A proline sits on a strand in the binding site of the target, an FHA domain-containing protein from Nocardia. A short stretch rich in alanine leads up to it, and the surrounding surface carries arginines, aspartates and glutamines. The binder was an 88-residue miniprotein of three helices. All structures and outcomes described here came from computational prediction, and none from experiment.

Target sequence: MRPVLDRAVGALILENGTAYPLDRPYVIGRGPQADDAVRAATAAPIVIQRDRHVSRVHAYVSVDDGKVFVRDATATSGTFIAPPGTDQWTRITTSPTELRPGWSVRISDRVLTYRPDDHPTP

Starting binder, the first baseline: MSEEEEDEETDRKFDREYRAAMRKYARLYRRLRREGASRRRQARALRRLLWLAVNYYNYKHHRDGNEEDFRIFKRAQALEERVKRLAR

Backbone model:
């Protein structure tokens, strides 16, 4: 049973403008509905369509103690992160890695950027 | 079973499970309203329903490419945010 945060620490913004509030965990992939947490509604899906280089379950995003973490789900093409304003992508592992405010995560050629919220919970 | 058949079965299973869960929480919400349960209890049931709807229509609009599903997803997100404060 995962707690639902009172307020999002921010959002992951997909390149098309879709915003995913970071008040819940996410599973990113071509078919994330295959993941048990998405099926059980303890995590939400982020779908990346029409890319055979994206695994069905590709990466996990979680929020813990106000910090955002991402980890690779043993995806064939890997999961990468980069600081704002750079193309210096670092491959991450299956262990949680903090995604800092303004940083991006890349899955194949798709990018999601962590846009922080400016009014945190007291 | 081919990959396409496995994907279709996974989608059908997901649909069944989410629709069943949404029906369950819709019934719970209606019952709590009818019984005059506290606003907090009513809000908690409604929030769980909206959580499921957000997840489902987020998935569904991508699966089907249907603009109405995207609008439902967005409305559910907005409602969930408002209800979260009442569910505390």
């Amino acid at each position: 049973m995962r707690p639902v945060l009172d307020r999002a620490v921010g959002a992951l913004i997909l390149e098309n403008g879709t915003a995913y509030p970071l008040d819940r965990p996410y599973v990113i992939g071509r078919g994330p509905q295959a993941d048990d947490a998405v099926r059980a509604a303890t995590a939400a899906p982020i779908v990346i369509q029409r890319d055979r280089h994206v695994s069905r379950v590709h990466a996990y995003v979680s929020v813990d103690d106000g910090k955002v973490f991402v980890r690779d789900a043993t995806a064939t093409s890997g999961t990468f992160i980069a600081p704002p304003g750079t193309d210096q992508w670092t491959r991450i592992t299956t262990s949680p890695t903090e995604l800092r405010p303004g940083w991006s995560v890349r899955i194949s050629d798709r990018v999601l950027t962590y846009r922080p919220d400016d009014h945190p919970t007291p | 079973m081919s990959e396409e058949e496995e994907d279709e079965e996974t989608d059908r299973k997901f649909d069944r499970e989410y629709r069943a869960a949404m029906r369950k929480y819709a019934r719970l919400y209606r019952r709590l309203r009818r019984e005059g349960a506290s606003r907090r209890r009513q809000a908690r049931a409604l929030r769980r329903l909206l959580w499921l709807a957000v997840n489902y229509y987020n998935y569904k609009h991508h699966r089907d490419g249907n603009e109405e599903d995207f609008r439902i997803f967005k409305r559910a997100q907005a409602l969930e945010e408002r209800v979260k404060r009442l569910a505390r």

## Variant 1: Y18F

Y18F, in the binder's first helix, reduced predicted binding. Tyr18 had rested against target Arg39 and Ala41 while hydrogen bonding to the backbone of Val38. Phenylalanine kept the ring but lacked the hydroxyl, and the variant could not be placed reliably on the target. The hydrogen bond therefore seemed to matter, and Tyr18 stayed.

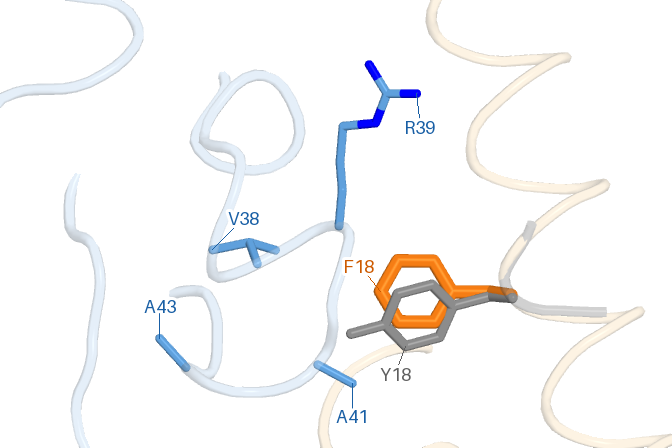
Y18F overlaid on the baseline pose, with the old side chain in gray, the new one in orange, and target Val38, Arg39, Ala41 and Ala43 in blue. These views use one predicted model apiece and draw its polar contacts as dashes; the text counts only contacts that most of the models share.

## Variant 2: T10K

With T10K, also in the first helix, predicted binding was essentially unchanged. Thr10 had only grazed target Gln33, and the longer, positively charged lysine found no lasting partner. Little was lost or gained at the interface, so the starting design remained the baseline.

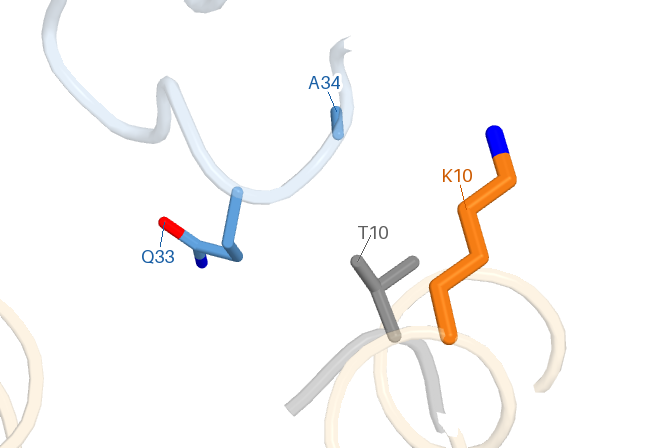
T10K beside target Gln33 and Ala34.

## Variant 3: W51Y

W51Y, in the second helix, was predicted to stabilize the complex. Trp51 had lain against target Val4, Arg24 and Ala41 and made a hydrogen bond to the Ala41 backbone. Tyrosine gave up that bond and the Val4 contact but kept the rest, while binder Arg63 came to touch target Gln49. The smaller ring may have fitted well enough to outweigh the lost bond. This variant became the baseline.

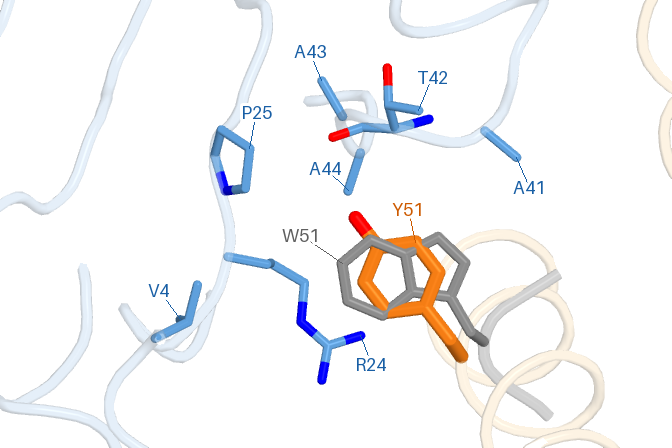
W51Y among target Val4, Arg24, Pro25 and the stretch from Ala41 to Ala44.

## Variant 4: Y51F

Changing the same position again, with Y51F, gave a far better predicted binder. Phenylalanine kept the contacts with target Arg24 and Ala41 and added Met1 and Val4. The binder also shifted: its Asp7 formed a salt bridge with target Arg56, and its Thr10 met Ala34. In exchange, binder Glu3, Asn55 and Tyr59 lost contacts with target Arg52, Arg24 and Val47, respectively.

Burying a hydroxyl is costly unless a partner replaces the water around it, so this largely nonpolar patch probably suited a plain ring better, although the shift may also have contributed. The same substitution had been harmful at position 18, where the hydroxyl had a partner. Phe51 was carried forward.

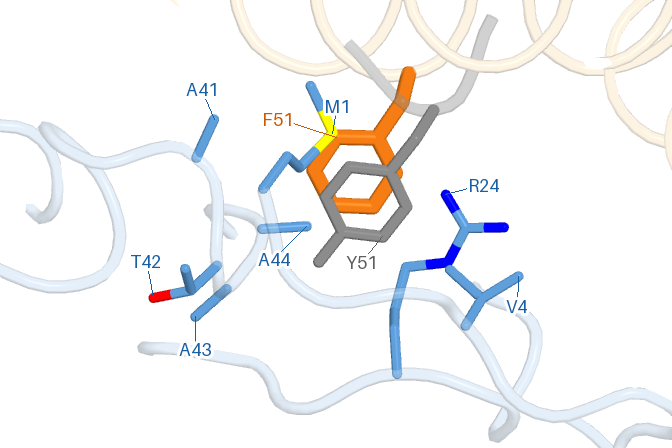
Y51F with target Met1, Val4, Arg24 and Ala41 to Ala44.

## Variant 5: A21F

A21F, in the first helix, made no clear difference to predicted binding. Ala21 had had no stable contact with the target, and the much larger phenylalanine only brushed target Arg39. Elsewhere, binder Glu3 and Thr10 gained contacts with target Arg56 and Gln33, while binder Asp7 lay less closely against Arg56. The added ring apparently found little surface to cover, and it was not kept.

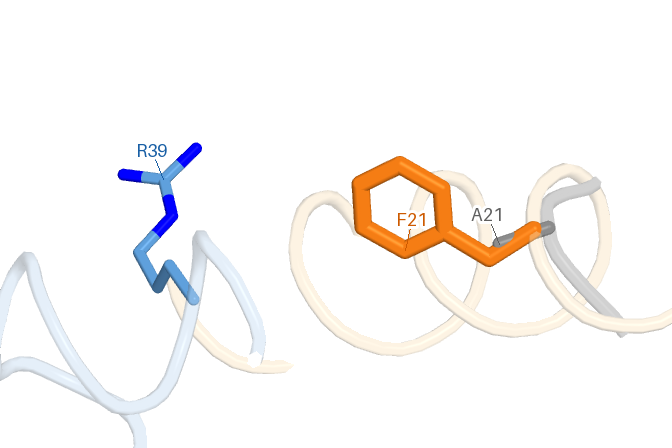
A21F near target Arg39.

## Variant 6: Y18W

The modelled interaction became far weaker with Y18W. Tyrosine had combined a hydrogen bond to the backbone of target Val38 with ring contacts to Arg39 and Ala41, whereas the tryptophan variant had no dependable binding arrangement. Tryptophan can donate a hydrogen bond, but from a different point on a bulkier ring. Together with Y18F, this suggested a need for both the shape and the hydroxyl of Tyr18, which was retained.

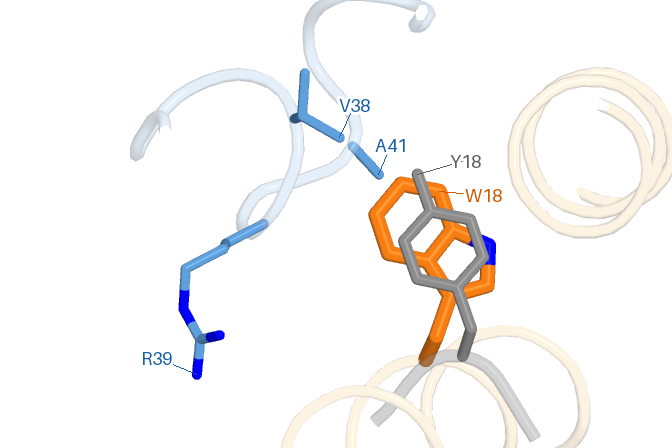
Y18W with target Val38, Arg39 and Ala41.

## Variant 7: H62N

H62N, in the second helix, left predicted binding about where it was. His62 had touched target Val47 and Gln49 and hydrogen bonded to the latter. Asparagine touched the same residues without the hydrogen bonding, which suggested that those bonds added little, perhaps because water could satisfy the same groups. The baseline kept His62.

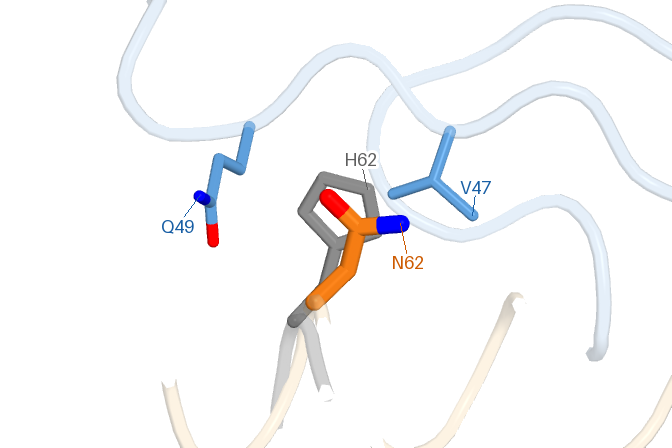
H62N beside target Val47 and Gln49.

## Variant 8: F51H

F51H was predicted to destabilize the complex severely. Phe51 had nestled among target Met1, Val4, Arg24 and Ala41, but with histidine the binder's position became uncertain. Histidine is aromatic too, though smaller and much more polar. Since tryptophan, tyrosine and histidine all carry polar groups and all fared worse than phenylalanine, the patch appeared to favor a wholly nonpolar ring. Phe51 stayed.

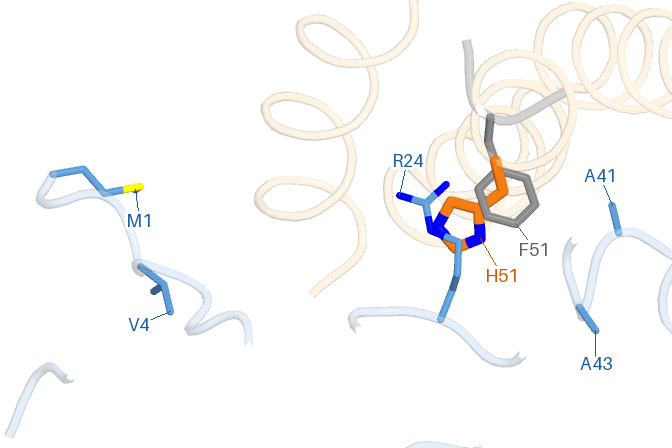
F51H among target Met1, Val4, Arg24, Ala41 and Ala43.

## Variant 9: E80D

E80D, in the third helix, produced a far poorer predicted binder. Glu80 had formed a salt bridge with target Arg24, and no trustworthy complex emerged with aspartate. The charge was the same but the side chain was one methylene shorter, so lost reach was the likely cause. Because Arg24 also touched binder Phe51, the bridge may have helped to organize that patch as well. The mutation was dropped.

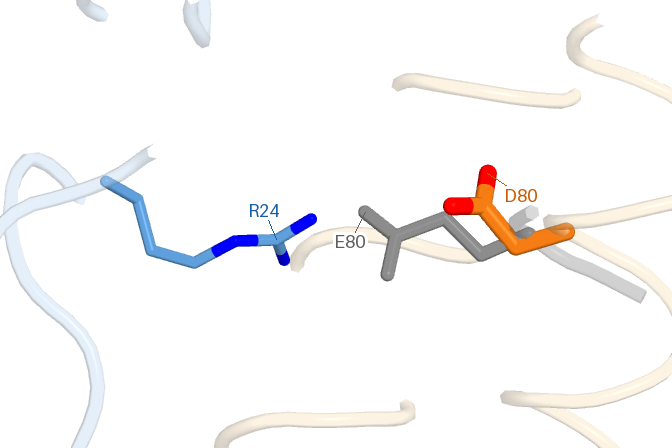
E80D overlaid on the baseline pose, with target Arg24.

## Variant 10: N55L

Predicted binding fell sharply with N55L, in the second helix. Asn55 had hydrogen bonded to the backbone of target Ala43 while lying against Ala44 and Pro45, the proline on the strand. Leucine is similar in size, but its side chain cannot make that bond, and the variant found no convincing fit. Although the nearby target side chains were nonpolar, their backbone seemed to need a polar partner. The baseline was unchanged.

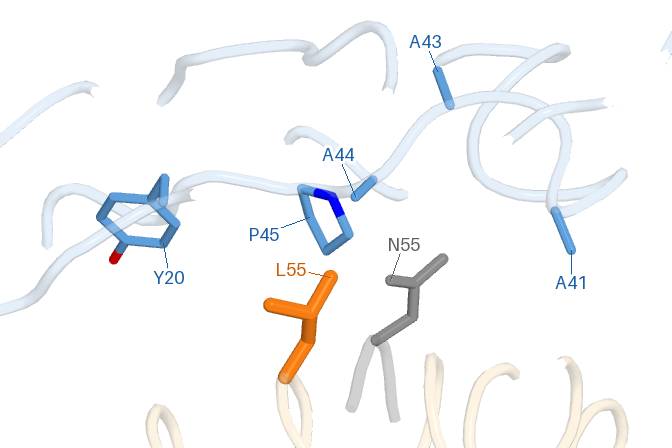
N55L with target Tyr20, Ala41, Ala43, Ala44 and Pro45.

## Variant 11: R48E

R48E reversed a charge in the second helix, and the modelled interaction stayed about as strong. In the baseline, Arg48 had leaned on target Met1. Glutamate instead formed a salt bridge with target Arg2, which binder Phe51 now touched as well, and binder Thr10 reached target Gln33. One contact near the start of the target chain seemed to substitute for another, and Arg48 was kept.

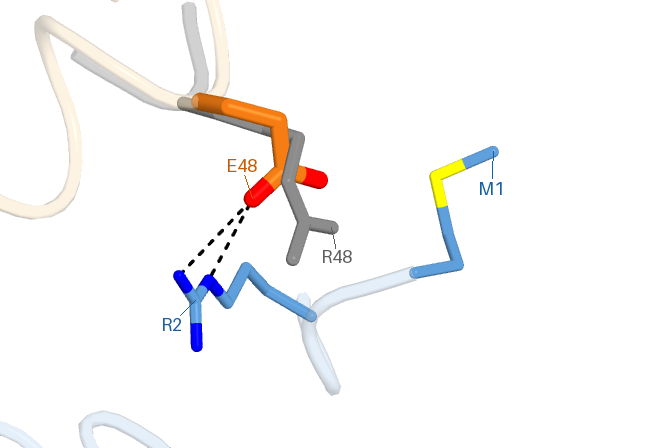
R48E near target Met1 and Arg2.

## Variant 12: F70H

F70H, in the third helix, greatly reduced predicted binding. Phe70 had made only glancing contact with target Thr18, and histidine made none that persisted, so the contacts did not explain a loss this large. The phenylalanine might have supported the binder's own fold, but that remained conjecture. The baseline kept Phe70.

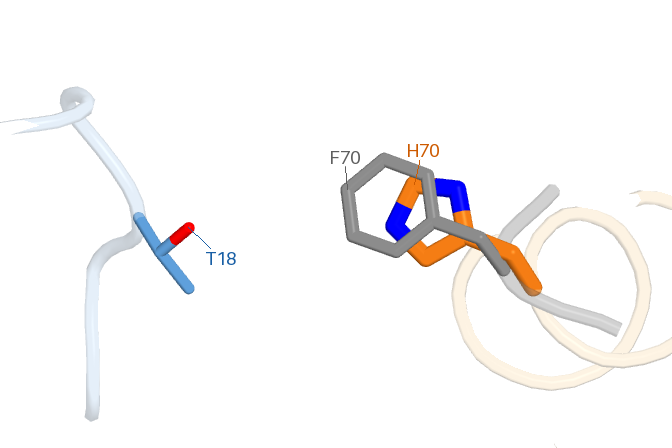
F70H near target Thr18.

## Variant 13: N55M

N55M was predicted to destabilize the complex greatly. Like leucine, methionine could not replace the hydrogen bond from Asn55 to the backbone of target Ala43, and again the binder had no well-defined place on the target. A branched and a flexible nonpolar side chain had now both fared badly, which pointed to the amide as the important feature. Asn55 remained.

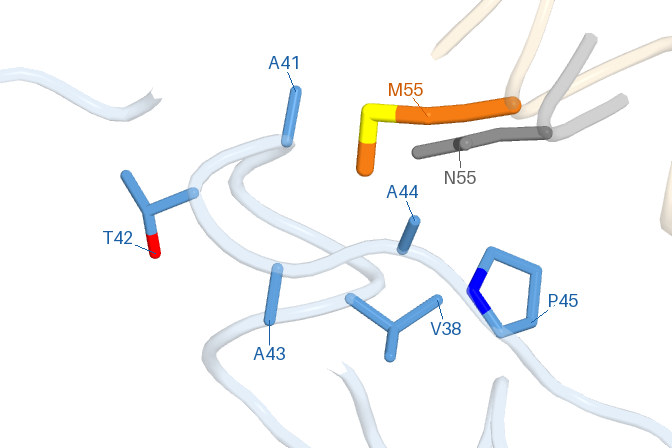
N55M with target Val38 and the stretch from Ala41 to Pro45.

## Variant 14: N58Q

With N58Q, one turn further along the second helix, the modelled interaction got much weaker. Asn58 had hydrogen bonded to the backbone of target Pro45, whereas glutamine merely skimmed Thr18 and Tyr20. The binder moved, and its Tyr18 lost both the bond to target Val38 and the contact with Arg39. Backbone atoms have little freedom to adjust to a partner, so the extra methylene probably put the amide out of register, with effects reaching another helix. The mutation was set aside.

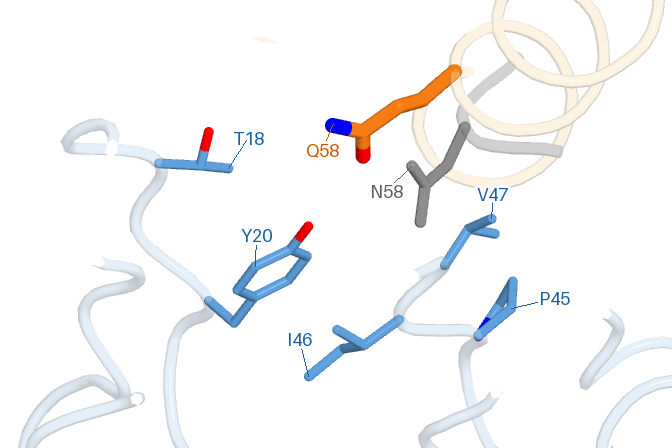
N58Q with target Thr18, Tyr20, Pro45, Ile46 and Val47.

## Variant 15: Y59V

Y59V, in the second helix, improved predicted binding. Tyr59 had rested on target Gln33, and valine kept that contact while adding Pro45. Binder Glu3 also gained salt bridges to target Arg30 and Arg56. Against this, binder Asp7 and Phe14 lost close packing with target Arg56 and Val38, and binder His62 lost a hydrogen bond to Gln49.

A compact, branched side chain plausibly fitted the proline ring better, though that effect could not be separated from the more distant adjustments. Val59 joined Phe51 in the baseline.

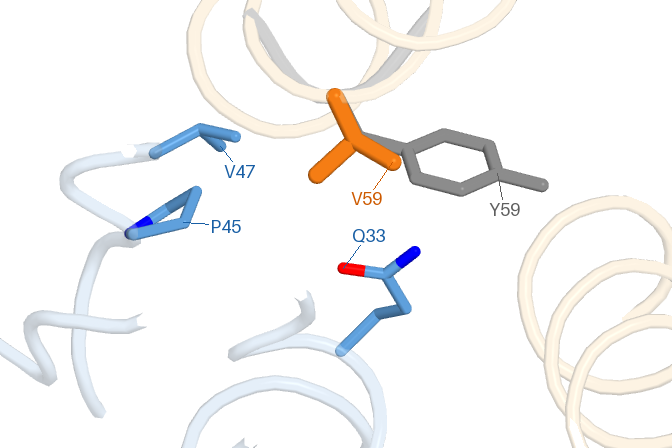
Y59V beside target Gln33, Pro45 and Val47.

## Variant 16: Q77M

Predicted binding held roughly steady with Q77M, in the third helix. Gln77 had hydrogen bonded to the backbone of target Ala19, which methionine scarcely reached, and binder Arg88 also lost its bond to the backbone of target Asp6. Unlike the bonds made by Asn55 and Asn58, these appeared dispensable. The mutation was not adopted.

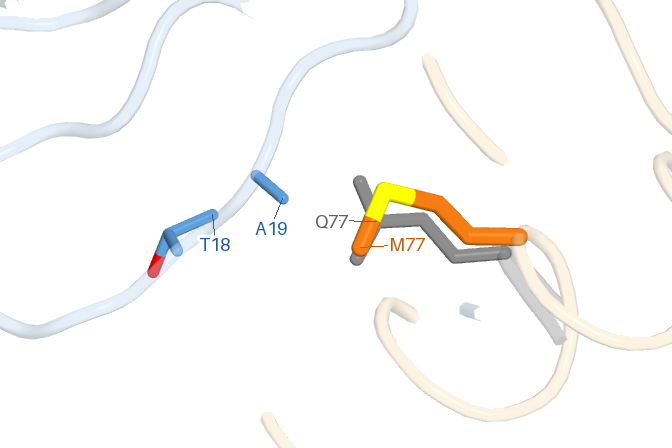
Q77M near target Thr18 and Ala19.

## Variant 17: K74M

K74M, in the same helix, gave neither a better nor a poorer predicted binder. Lys74 had lightly touched target Thr18, and methionine had no consistent contact. The bond between binder Arg88 and target Asp6 again disappeared without evident cost. Position 74 seemed peripheral, and the lysine stayed.

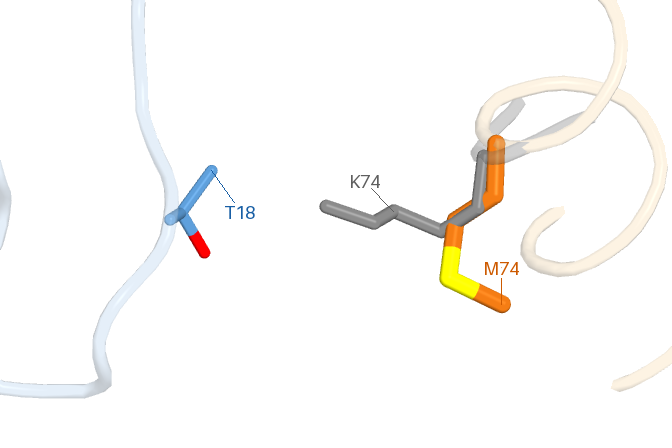
K74M near target Thr18.

## Variant 18: K13A

K13A, in the first helix, had little effect on the predicted stability of the complex. Lys13 had lain against target Arg39, which alanine hardly touched, and the bond from binder Arg88 to target Asp6 was lost here too. Removing a positive charge beside an arginine may have offset the lost packing, or both effects may have been small. Lys13 was retained.

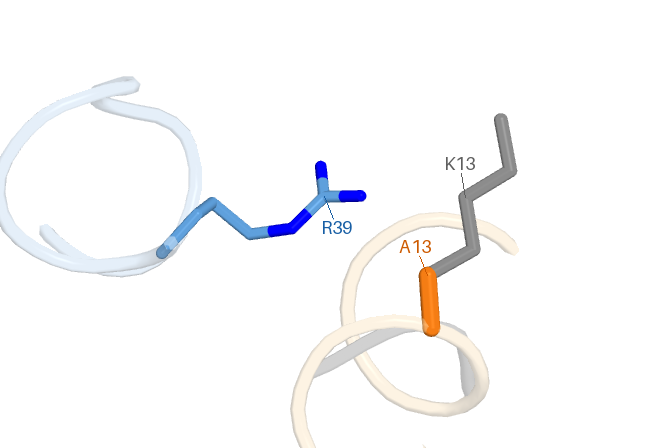
K13A beside target Arg39.

## Variant 19: R88Q

R88Q, at the binder's C-terminus, left the modelled interaction much the same. Glutamine preserved the hydrogen bond that arginine had made to the backbone of target Asp6, and binder Lys84 came into contact with that aspartate. A positive charge at position 88 therefore seemed unnecessary, but removing it offered no advantage, and the baseline stood.

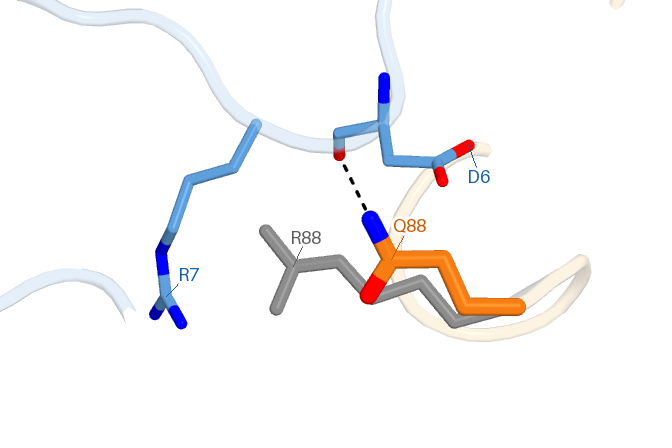
R88Q with target Asp6 and Arg7.

## The final design

The best design overall was variant 15, which differed from the start by W51F/Y59V and was a far better predicted binder, with a confidently modelled interface.

Final sequence: MSEEEEDEETDRKFDREYRAAMRKYARLYRRLRREGASRRRQARALRRLLFLAVNYYNVKHHRDGNEEDFRIFKRAQALEERVKRLAR

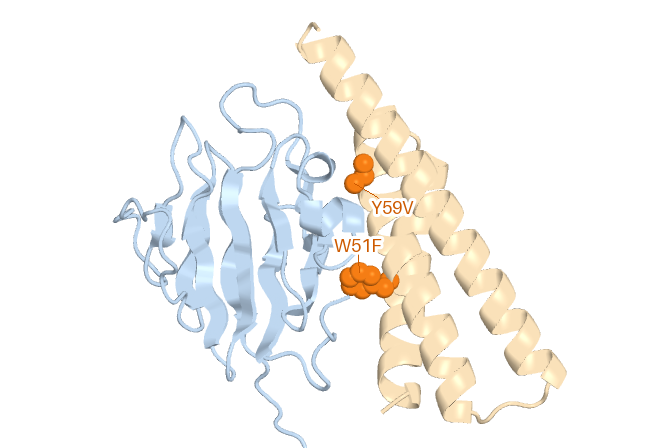
The whole final complex, with the target in pale blue, the binder in pale orange, and the side chains changed by W51F/Y59V as orange spheres.

## What the target wanted from a binder

The predictions favored precisely placed polar groups along the target backbone from Val38 to Pro45. Binder Tyr18 bonded to Val38, Asn55 to Ala43 and Asn58 to Pro45, and every replacement tried at these positions reduced predicted binding. Beside them, the predictions preferred nonpolar side chains of suitable size: phenylalanine at binder position 51, against target Val4, Arg24 and Ala41, and valine at 59, against Gln33 and Pro45. They also favored glutamate at 80, long enough to pair with target Arg24, and phenylalanine over histidine at 70, for reasons the contacts did not reveal.

The mutations to avoid, by these predictions, were those that removed or displaced the central hydrogen bonds, put a polar ring at 51 or shortened the acid at 80. Even a single hydroxyl or methylene mattered at such sites. Binder positions 10, 13, 21, 48, 62, 74, 77 and 88 each tolerated the one substitution tried, with no clear predicted gain or loss.